Engineer: The target is a RelE/ParE family toxin from a type II toxin-antitoxin system of Alcaligenaceae. Its site is mostly helical, with adjoining strands, and the binder is an antibody Fv.

Target sequence: MLAVVWTDEALLDVQRLILFQLAHNGAEAVQDTAMGLFNFADGLPFNPRIWRQLKQFDGDVRRGLWSRYEIRYEIDDDTDELRVLRVFAQRENRST

Starting Fv: VH: QVQLQQSGPGLVKPSGTLSLTCAVSGASSIRGARLSWVRQSPGRGLEWIGGIRPSGNTYYSPSLKSRVTMSVDQPKNQFSLHLTSVTAADTAVYYCARSRDSKMYWGQGTLVTVSS VL: DIQLTQSPSSLSVSVGDRVTITCRASQAIYIFLAWYQQKPGKAPKLLLYAVNRLHSGVPSRFSGSGSGTDFTLTISSLQPEDFATYYCQHNGNKSFFGGGTKVEIK

In silico complex, binder last:
């Protein structure tokens, strides 16, 4: 079973998305979003290649969708890790 | 395996400068991680001194910022702490730390005593 | 600047007890709240990050909860190796530790 590792960039993405959401929704909704993202990522090792690979990146990088969010993650069989690289809202401008 | 090795004098005279260095081994680059110094006075809690981000931005504890400097020596894979104008209140165990992607590594700790 | 207030400052407990430690932030800190364990003469050890996520190798008897300003570390059944001092930490651009909670044998 691959270990789920959250990169520093992915955690900062979660914080950014949560702060944006808090302006209109309150603390409970923010916690639900954070928990949902963590739970989605924790489920990925059960079928890590079910989501489409992003061939423009080196390595096995994939794009999962949960709610209105996109989670970009990498599978590293050498370290037995599933690394969460980025989190985006689906209407958000992205950097590669 | 990432390891942090501290060096520097354990005794500093009042009004002098405390200087410590943390050498990082087992990581490909010293940049790309959060680097920090933390101290702990005898019988007291942990106190964050300051940190350097992968961007190079440096942040210091508000209570210490007038006396503290941190720096990185990238070729040597080292980062350093300098604290000026020390008093007995600066006597503590000093730790360096490196954090990347929720993996955290600590130096062994250095007791620095400020005494005449 | 953020202040973190831990309570209680110390606990006298027995093996097998459920232990609850609280941390209150002077302003909302969302997901950037960590918990550390420290034994005498040792560097601190990260237990939990992002409020409730276990660091690698940390036993599942440790759990975290909370939101906004109020956070809790729970040890569901205390083991002999869990007697230590526990600290909460906020890690934004600047970092702040709580005052610590010493968990001692009764």
């Amino acid at each position: 079973m691959l270990a789920v590792v959250w990169t520093d960039e992915a955690l900062l993405d979660v914080q950014r998305l949560i702060l944006f959401q808090l302006a209109h929704n309150g603390a409970e909704a923010v916690q639900d979003t954070a928990m949902g993202l963590f739970n989605f990522a924790d489920g990925l090792p059960f079928n890590p290649r079910i989501w489409r690979q992003l061939k423009q990146f080196d390595g096995d990088v994939r794009r999962g969708l949960w709610s209105r969010y996109e989670i970009r993650y990498e599978i590293d069989d050498d370290t037995d890790e599933l690394r969460v690289l980025r989190v985006f809202a689906q209407r958000e401008n992205r950097s590669t | 395996q990432v390891q942090l090795q501290q060096s520097g004098p354990g005794l500093v005279k009042p009004s002098g400068t405390l200087s410590l260095t943390c050498a990082v081994s087992g990581a490909s680059s010293i940049r790309g991680a959060r680097l920090s110094w933390v101290r702990q006075s005898p019988g007291r809690g942990l106190e964050w001194i300051g940190g350097i981000r992968p961007s190079g931005n440096t942040y210091y504890s508000p209570s210490l910022k007038s006396r503290v400097t941190m720096s990185v020596d990238q070729p040597k894979n080292q980062f350093s702490l300098h604290l000026t104008s020390v008093t007995a209140a600066d006597t503590a165990v000093y730790y360096c730390a490196r954090s990347r992607d929720s993996k955290m590594y600590w130096g062994q700790g250095t007791l620095v005593t400020v005494s005449s | 600047d953020i202040q973190l207030t831990q309570s209680p400052s110390s606990l006298s407990v027995s093996v097998g007890d459920r232990v609850t430690i609280t941390c209150r932030a002077s302003q909302a800190i969302y997901i950037f709240l960590a918990w550390y364990q420290q034994k005498p003469g040792k560097a601190p050890k990260l237990l939990l990050y992002a409020v409730n996520r276990l660091h690698s190798g940390v036993p599942s008897r440790f759990s975290g909860s909370g939101s906004g300003t109020d956070f809790t570390l729970t040890i569901s059944s205390l083991q002999p190796e869990d007697f230590a001092t526990y600290y909460c930490q906020h890690n934004g651009n600047k970092s702040f530790f709580g005052g610590g909670t010493k968990v001692e044998i009764k």

Analyst: Every structure here, and every gain, loss or lack of change, is computed rather than measured. Binder residues carry H: or L: for the heavy or light chain, numbered sequentially along each, while target residues have no prefix. Each design is built from and compared with the reference, the best design so far.

Engineer: What does F to M at position L:32 do?

Analyst: It is predicted to be advantageous, and this design becomes the reference. Both side chains in this CDR-L1 position rest against target L11, L12 and Q15, so flexible methionine may simply fit the helix better. Elsewhere, H:R53 gains contact with target L12, and H:D101 trades target T7 and D8 for R83.

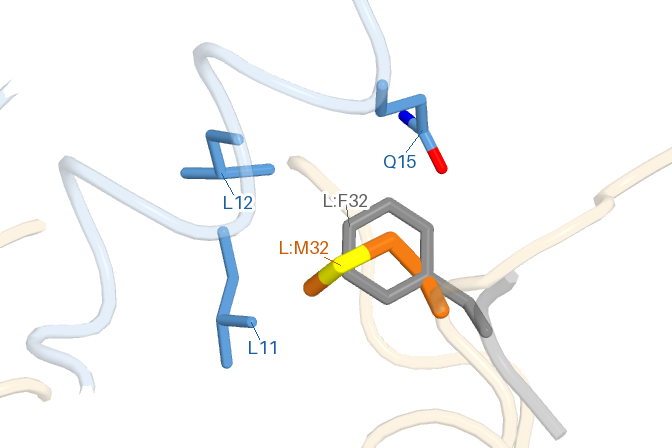
F to M at position L:32, with the old side chain gray, the new one orange, and target L11, L12 and Q15 blue. Here and below, any dashes link polar atoms that lie close in one sampled model; the discussion ignores those that don't recur across predictions.

Engineer: And S to E at position H:102?

Analyst: That is computed to be strongly unfavorable. The CDR-H3 serine hydrogen-bonds to the backbone of target W6, whereas the glutamate design has no reliable binding pose. A longer, charged side chain probably cannot sit so close to the strand.

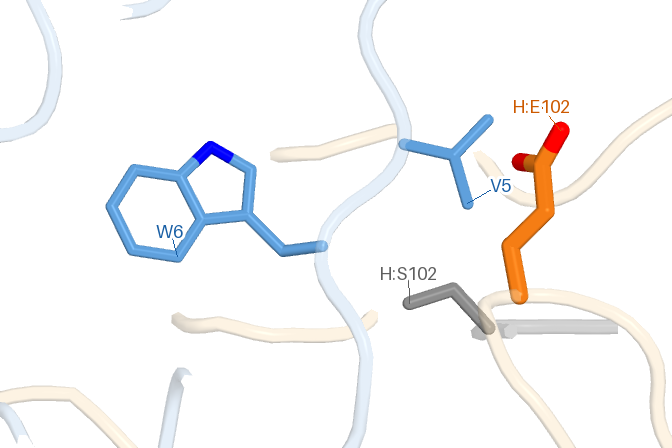
S to E at position H:102, beside target V5 and W6.

Engineer: How about R to K at position H:34?

Analyst: It is predicted to be tolerated, with no real change, so the reference stays. Arginine in CDR-H1 only grazes target D8 and L12, and lysine still grazes D8. Exchanging positive side chains at such a marginal contact seems to matter little.

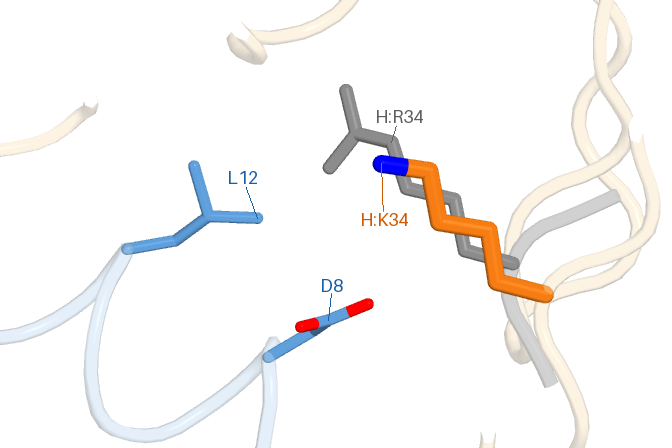
R to K at position H:34, with target D8 and L12.

Engineer: What happens with R to S at position L:53?

Analyst: Predicted affinity falls sharply. This CDR-L2 arginine lies against target F38 and forms a salt bridge with D42. Serine, short and neutral, presumably supplies neither interaction, and the Fv can no longer be placed with confidence.

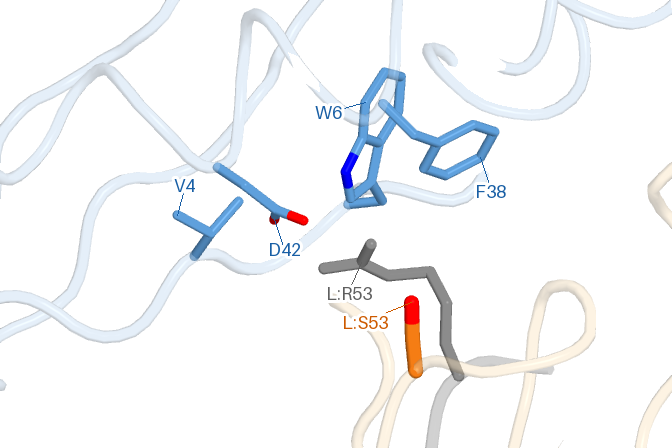
R to S at position L:53, with target V4, W6, F38 and D42.

Engineer: What about D to F at position H:101?

Analyst: The edit is predicted to be harmless but brings no gain, so aspartate stays. Phenylalanine keeps this CDR-H3 position's contact with target R83 and adds T7. That such different side chains fare alike suggests the negative charge is dispensable.

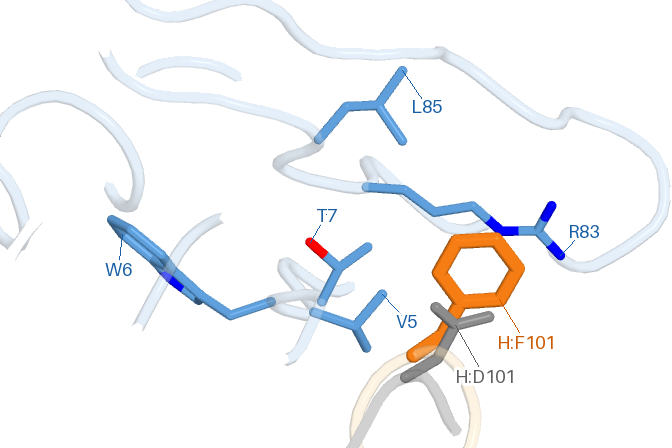
D to F at position H:101, among target V5, W6, T7, R83 and L85.

Engineer: And Y to W at position L:30?

Analyst: It comes out level in the prediction and is not kept. The CDR-L1 tyrosine covers target I18, L22 and V30. Tryptophan also reaches A27, and L:R53 picks up target W6. Either ring apparently covers this hydrophobic patch well enough.

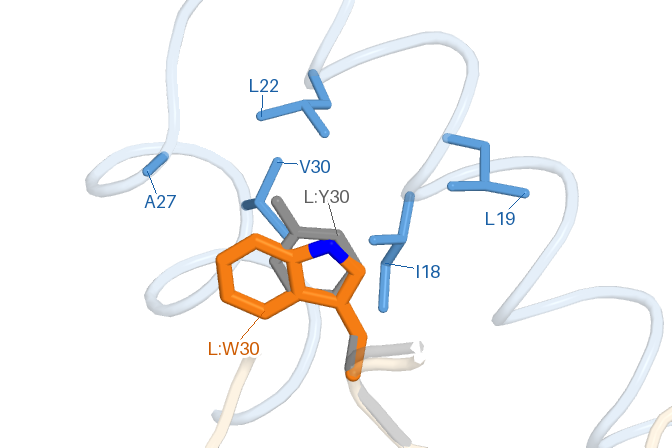
Y to W at position L:30, with target I18, L19, L22, A27 and V30.

Engineer: What about Y to K at position L:30?

Analyst: That is predicted to be severely damaging. Where tyrosine meets target I18, L22 and V30, the lysine design finds no dependable pose. Given the tryptophan result, the patch likely suits a broad ring and offers nothing to offset a buried charge.

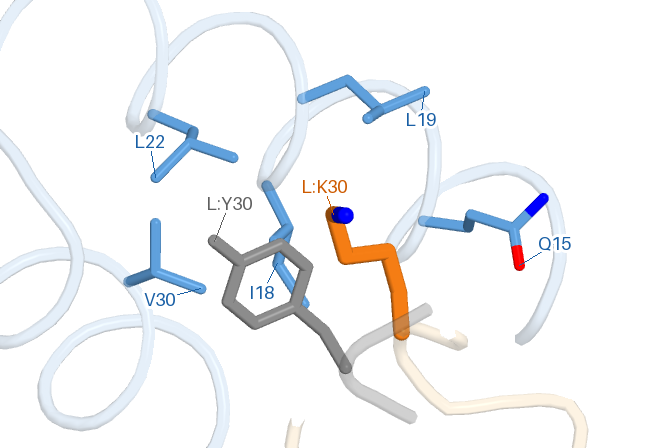
Y to K at position L:30, with target Q15, I18, L19, L22 and V30.

Engineer: How do I to L at position L:31 and G to E at position L:92 fare together?

Analyst: Predicted affinity rises, and both enter the reference. Leucine keeps isoleucine's contacts with target V14, Q15 and F38 but gives up L11. In CDR-L3, glycine only brushes target L12, while glutamate hydrogen-bonds to Q15, whose amide is a natural partner for a carboxylate. Meanwhile H:R53 loses target L12, and L:Y30 loses V30. This design alone cannot say which edit deserves the credit.

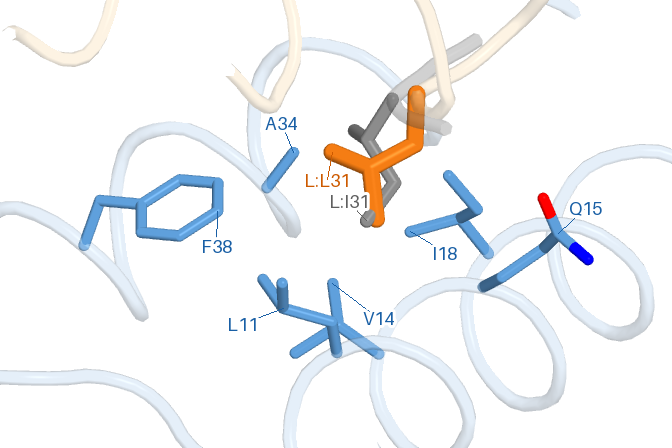
I to L at position L:31, with target L11, V14, Q15, I18, A34 and F38.

Engineer: What does A to S at position L:50 do?

Analyst: It comes out far behind in the prediction. The CDR-L2 alanine makes only light contact with target L11 and F38, yet serine leaves the pose uncertain. Those faint contacts hardly explain so large a loss, though a hydroxyl may be costly to bury between hydrophobic residues.

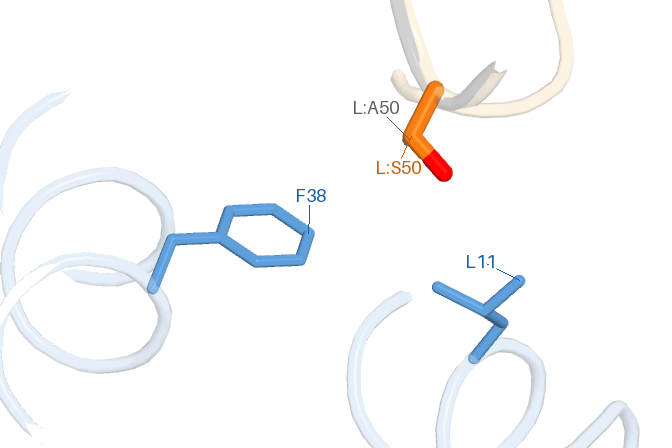
A to S at position L:50, laid onto the earlier design's pose, with target L11 and F38.

Engineer: And R to I at position L:53?

Analyst: It is predicted to be very harmful. Isoleucine keeps the contact with target F38 and adds W6, but the salt bridge to D42 disappears. L:M32 also loses target L12, while H:D101 regains T7 and D8. Together with the serine result, this suggests that hydrophobic contact cannot replace the positive charge.

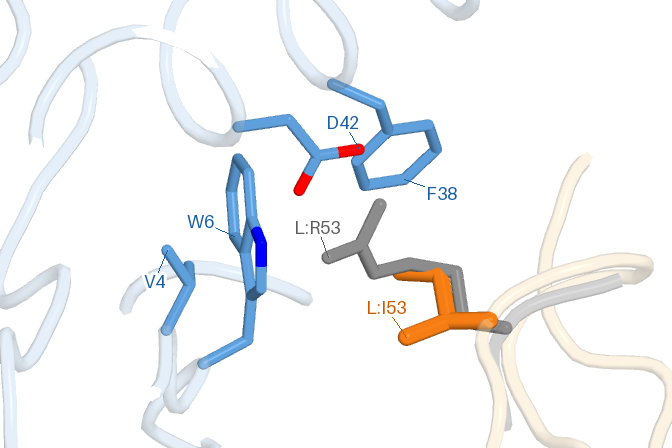
R to I at position L:53, with target V4, W6, F38 and D42.

Engineer: How about M to K at position L:32?

Analyst: Predicted affinity falls steeply. Methionine nestles among target L11, L12 and Q15, and no convincing pose emerges with lysine. Since phenylalanine also sits there and lysine is as flexible as methionine, the likely problem is a charge pressed against leucines.

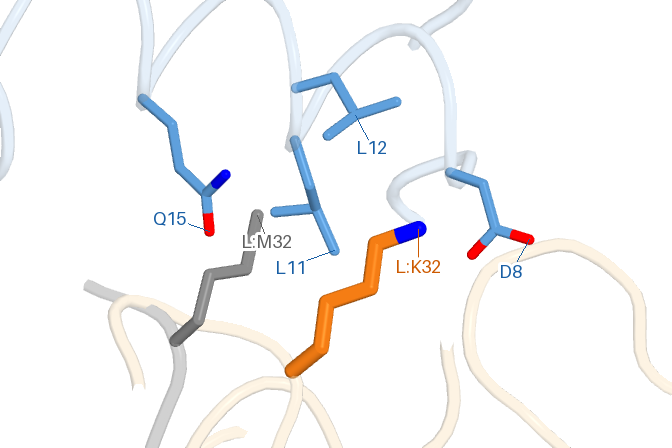
M to K at position L:32, with target D8, L11, L12 and Q15.

Engineer: What happens with N to S at position L:52?

Analyst: It is computed to be favorable and joins the reference. Asparagine in this CDR-L2 position has no consistent target contact, and serine just skims target M35. Across the interface, H:D101 recovers its contact with target T7 and its backbone hydrogen bonding with D8. The benefit may be indirect, with the smaller residue letting the Fv settle differently.

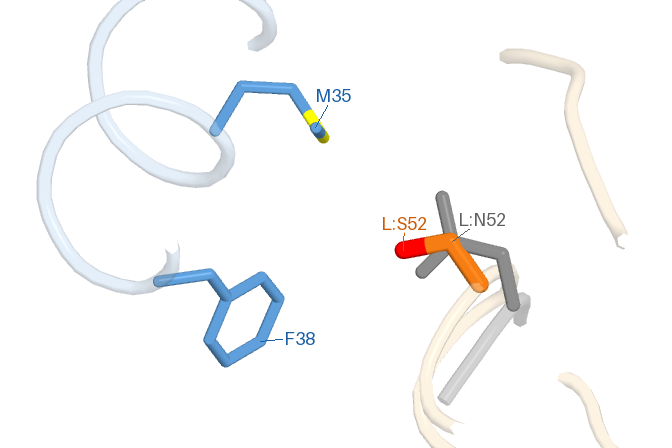
N to S at position L:52, near target M35 and F38.

Engineer: What about S to V at position H:29 with K to R at position H:103?

Analyst: The pair comes out behind in the prediction, so neither is kept. H:29 in CDR-H1 has no lasting target contact in either form, and both lysine and arginine at H:103 in CDR-H3 form a salt bridge with target E81. The contacts do not explain the loss or show which edit causes it.

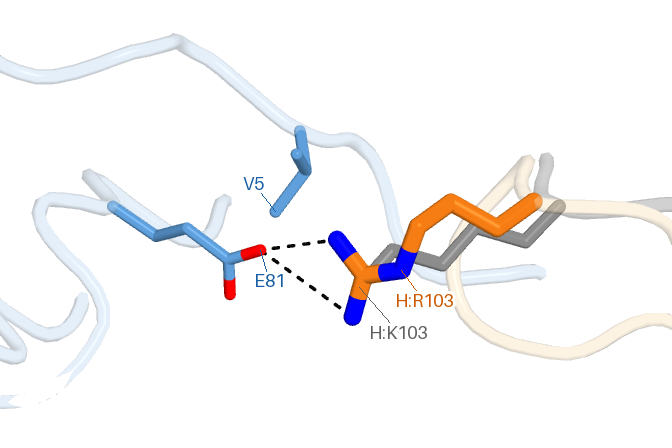
K to R at position H:103, with target V5 and E81.

Engineer: And L to I at position L:31?

Analyst: That is computed to be unfavorable, so leucine stays. Leucine touches target V14, Q15 and F38, whereas isoleucine here touches L11 and V14. L:A50 also loses target F38, and although H:D101 is no longer close to the like charge of E9, that evidently does not compensate. Because L:E92 remains, this reversal shows that leucine itself helps in this background, perhaps because branching farther from the backbone fits better. The glutamate's own contribution remains unknown.

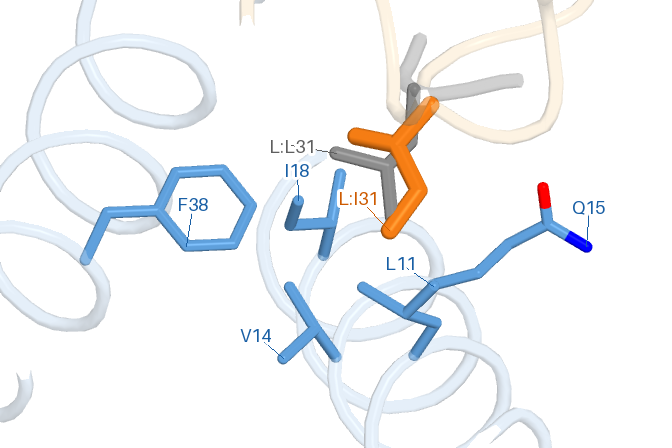
L to I at position L:31, with target L11, V14, Q15, I18 and F38.

Engineer: How do D to E at position H:101 and R to K at position L:53 fare?

Analyst: Together they are predicted to be highly damaging. Glutamate keeps target T7, adds V5 and forms a salt bridge with R83, but drops the hydrogen bonds to D8. Lysine preserves the salt bridge with target D42 while losing arginine's contacts with W6 and F38, and L:L31 gains target L11. Arginine's flat guanidinium group may suit those aromatic rings better than lysine's amine, but either edit could be responsible.

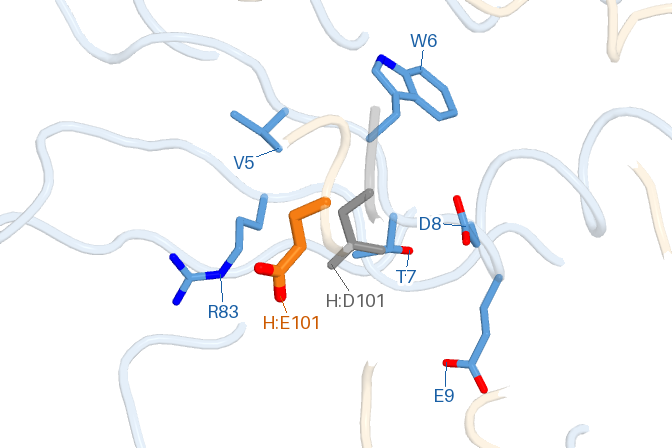
D to E at position H:101, with target V5, W6, T7, D8, E9 and R83.

Engineer: Which design is best overall?

Analyst: The current reference, with F to M at position L:32, I to L at position L:31, G to E at position L:92 and N to S at position L:52. It comes out far ahead of the start in the prediction, and its interface is modelled with confidence.

Final Fv: VH: QVQLQQSGPGLVKPSGTLSLTCAVSGASSIRGARLSWVRQSPGRGLEWIGGIRPSGNTYYSPSLKSRVTMSVDQPKNQFSLHLTSVTAADTAVYYCARSRDSKMYWGQGTLVTVSS VL: DIQLTQSPSSLSVSVGDRVTITCRASQAIYLMLAWYQQKPGKAPKLLLYAVSRLHSGVPSRFSGSGSGTDFTLTISSLQPEDFATYYCQHNENKSFFGGGTKVEIK

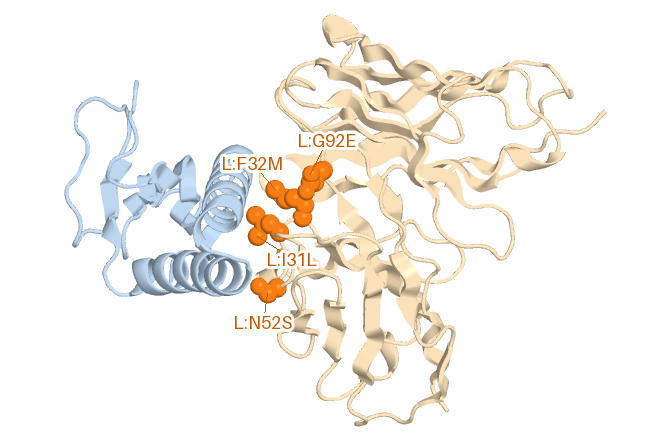
The whole final complex, with the target pale blue, the binder pale orange, and side chains that differ from the start as orange spheres.

Engineer: So what does this target want from a binder?

Analyst: The predictions favor hydrophobic light-chain residues over the helical surface: an aromatic ring at L:30 by target L19 and L22, leucine at L:31 against V14 and F38, and methionine at L:32 against L11 and L12. Framework L:Y49 on target L11 and the small, nonpolar L:A50 on F38 complete that cover. Arginine is favored at L:53, where it both pairs with target D42 and lies against W6 and F38, and serine is preferred to asparagine at L:52.

Polar contacts surround this core in the model. H:S102 hydrogen-bonds to the backbone of target W6, and the more permissive H:101 engages T7 and D8. H:R100 forms salt bridges with target D8 and E9, as H:K103 does with E81, while L:E92 and L:S67 hydrogen-bond to target Q15 and Q31, though no design isolates these four positions.

The predictions argue against lysine at L:30 or L:32, a hydroxyl at L:50, glutamate at H:102, and giving up the arginine at L:53.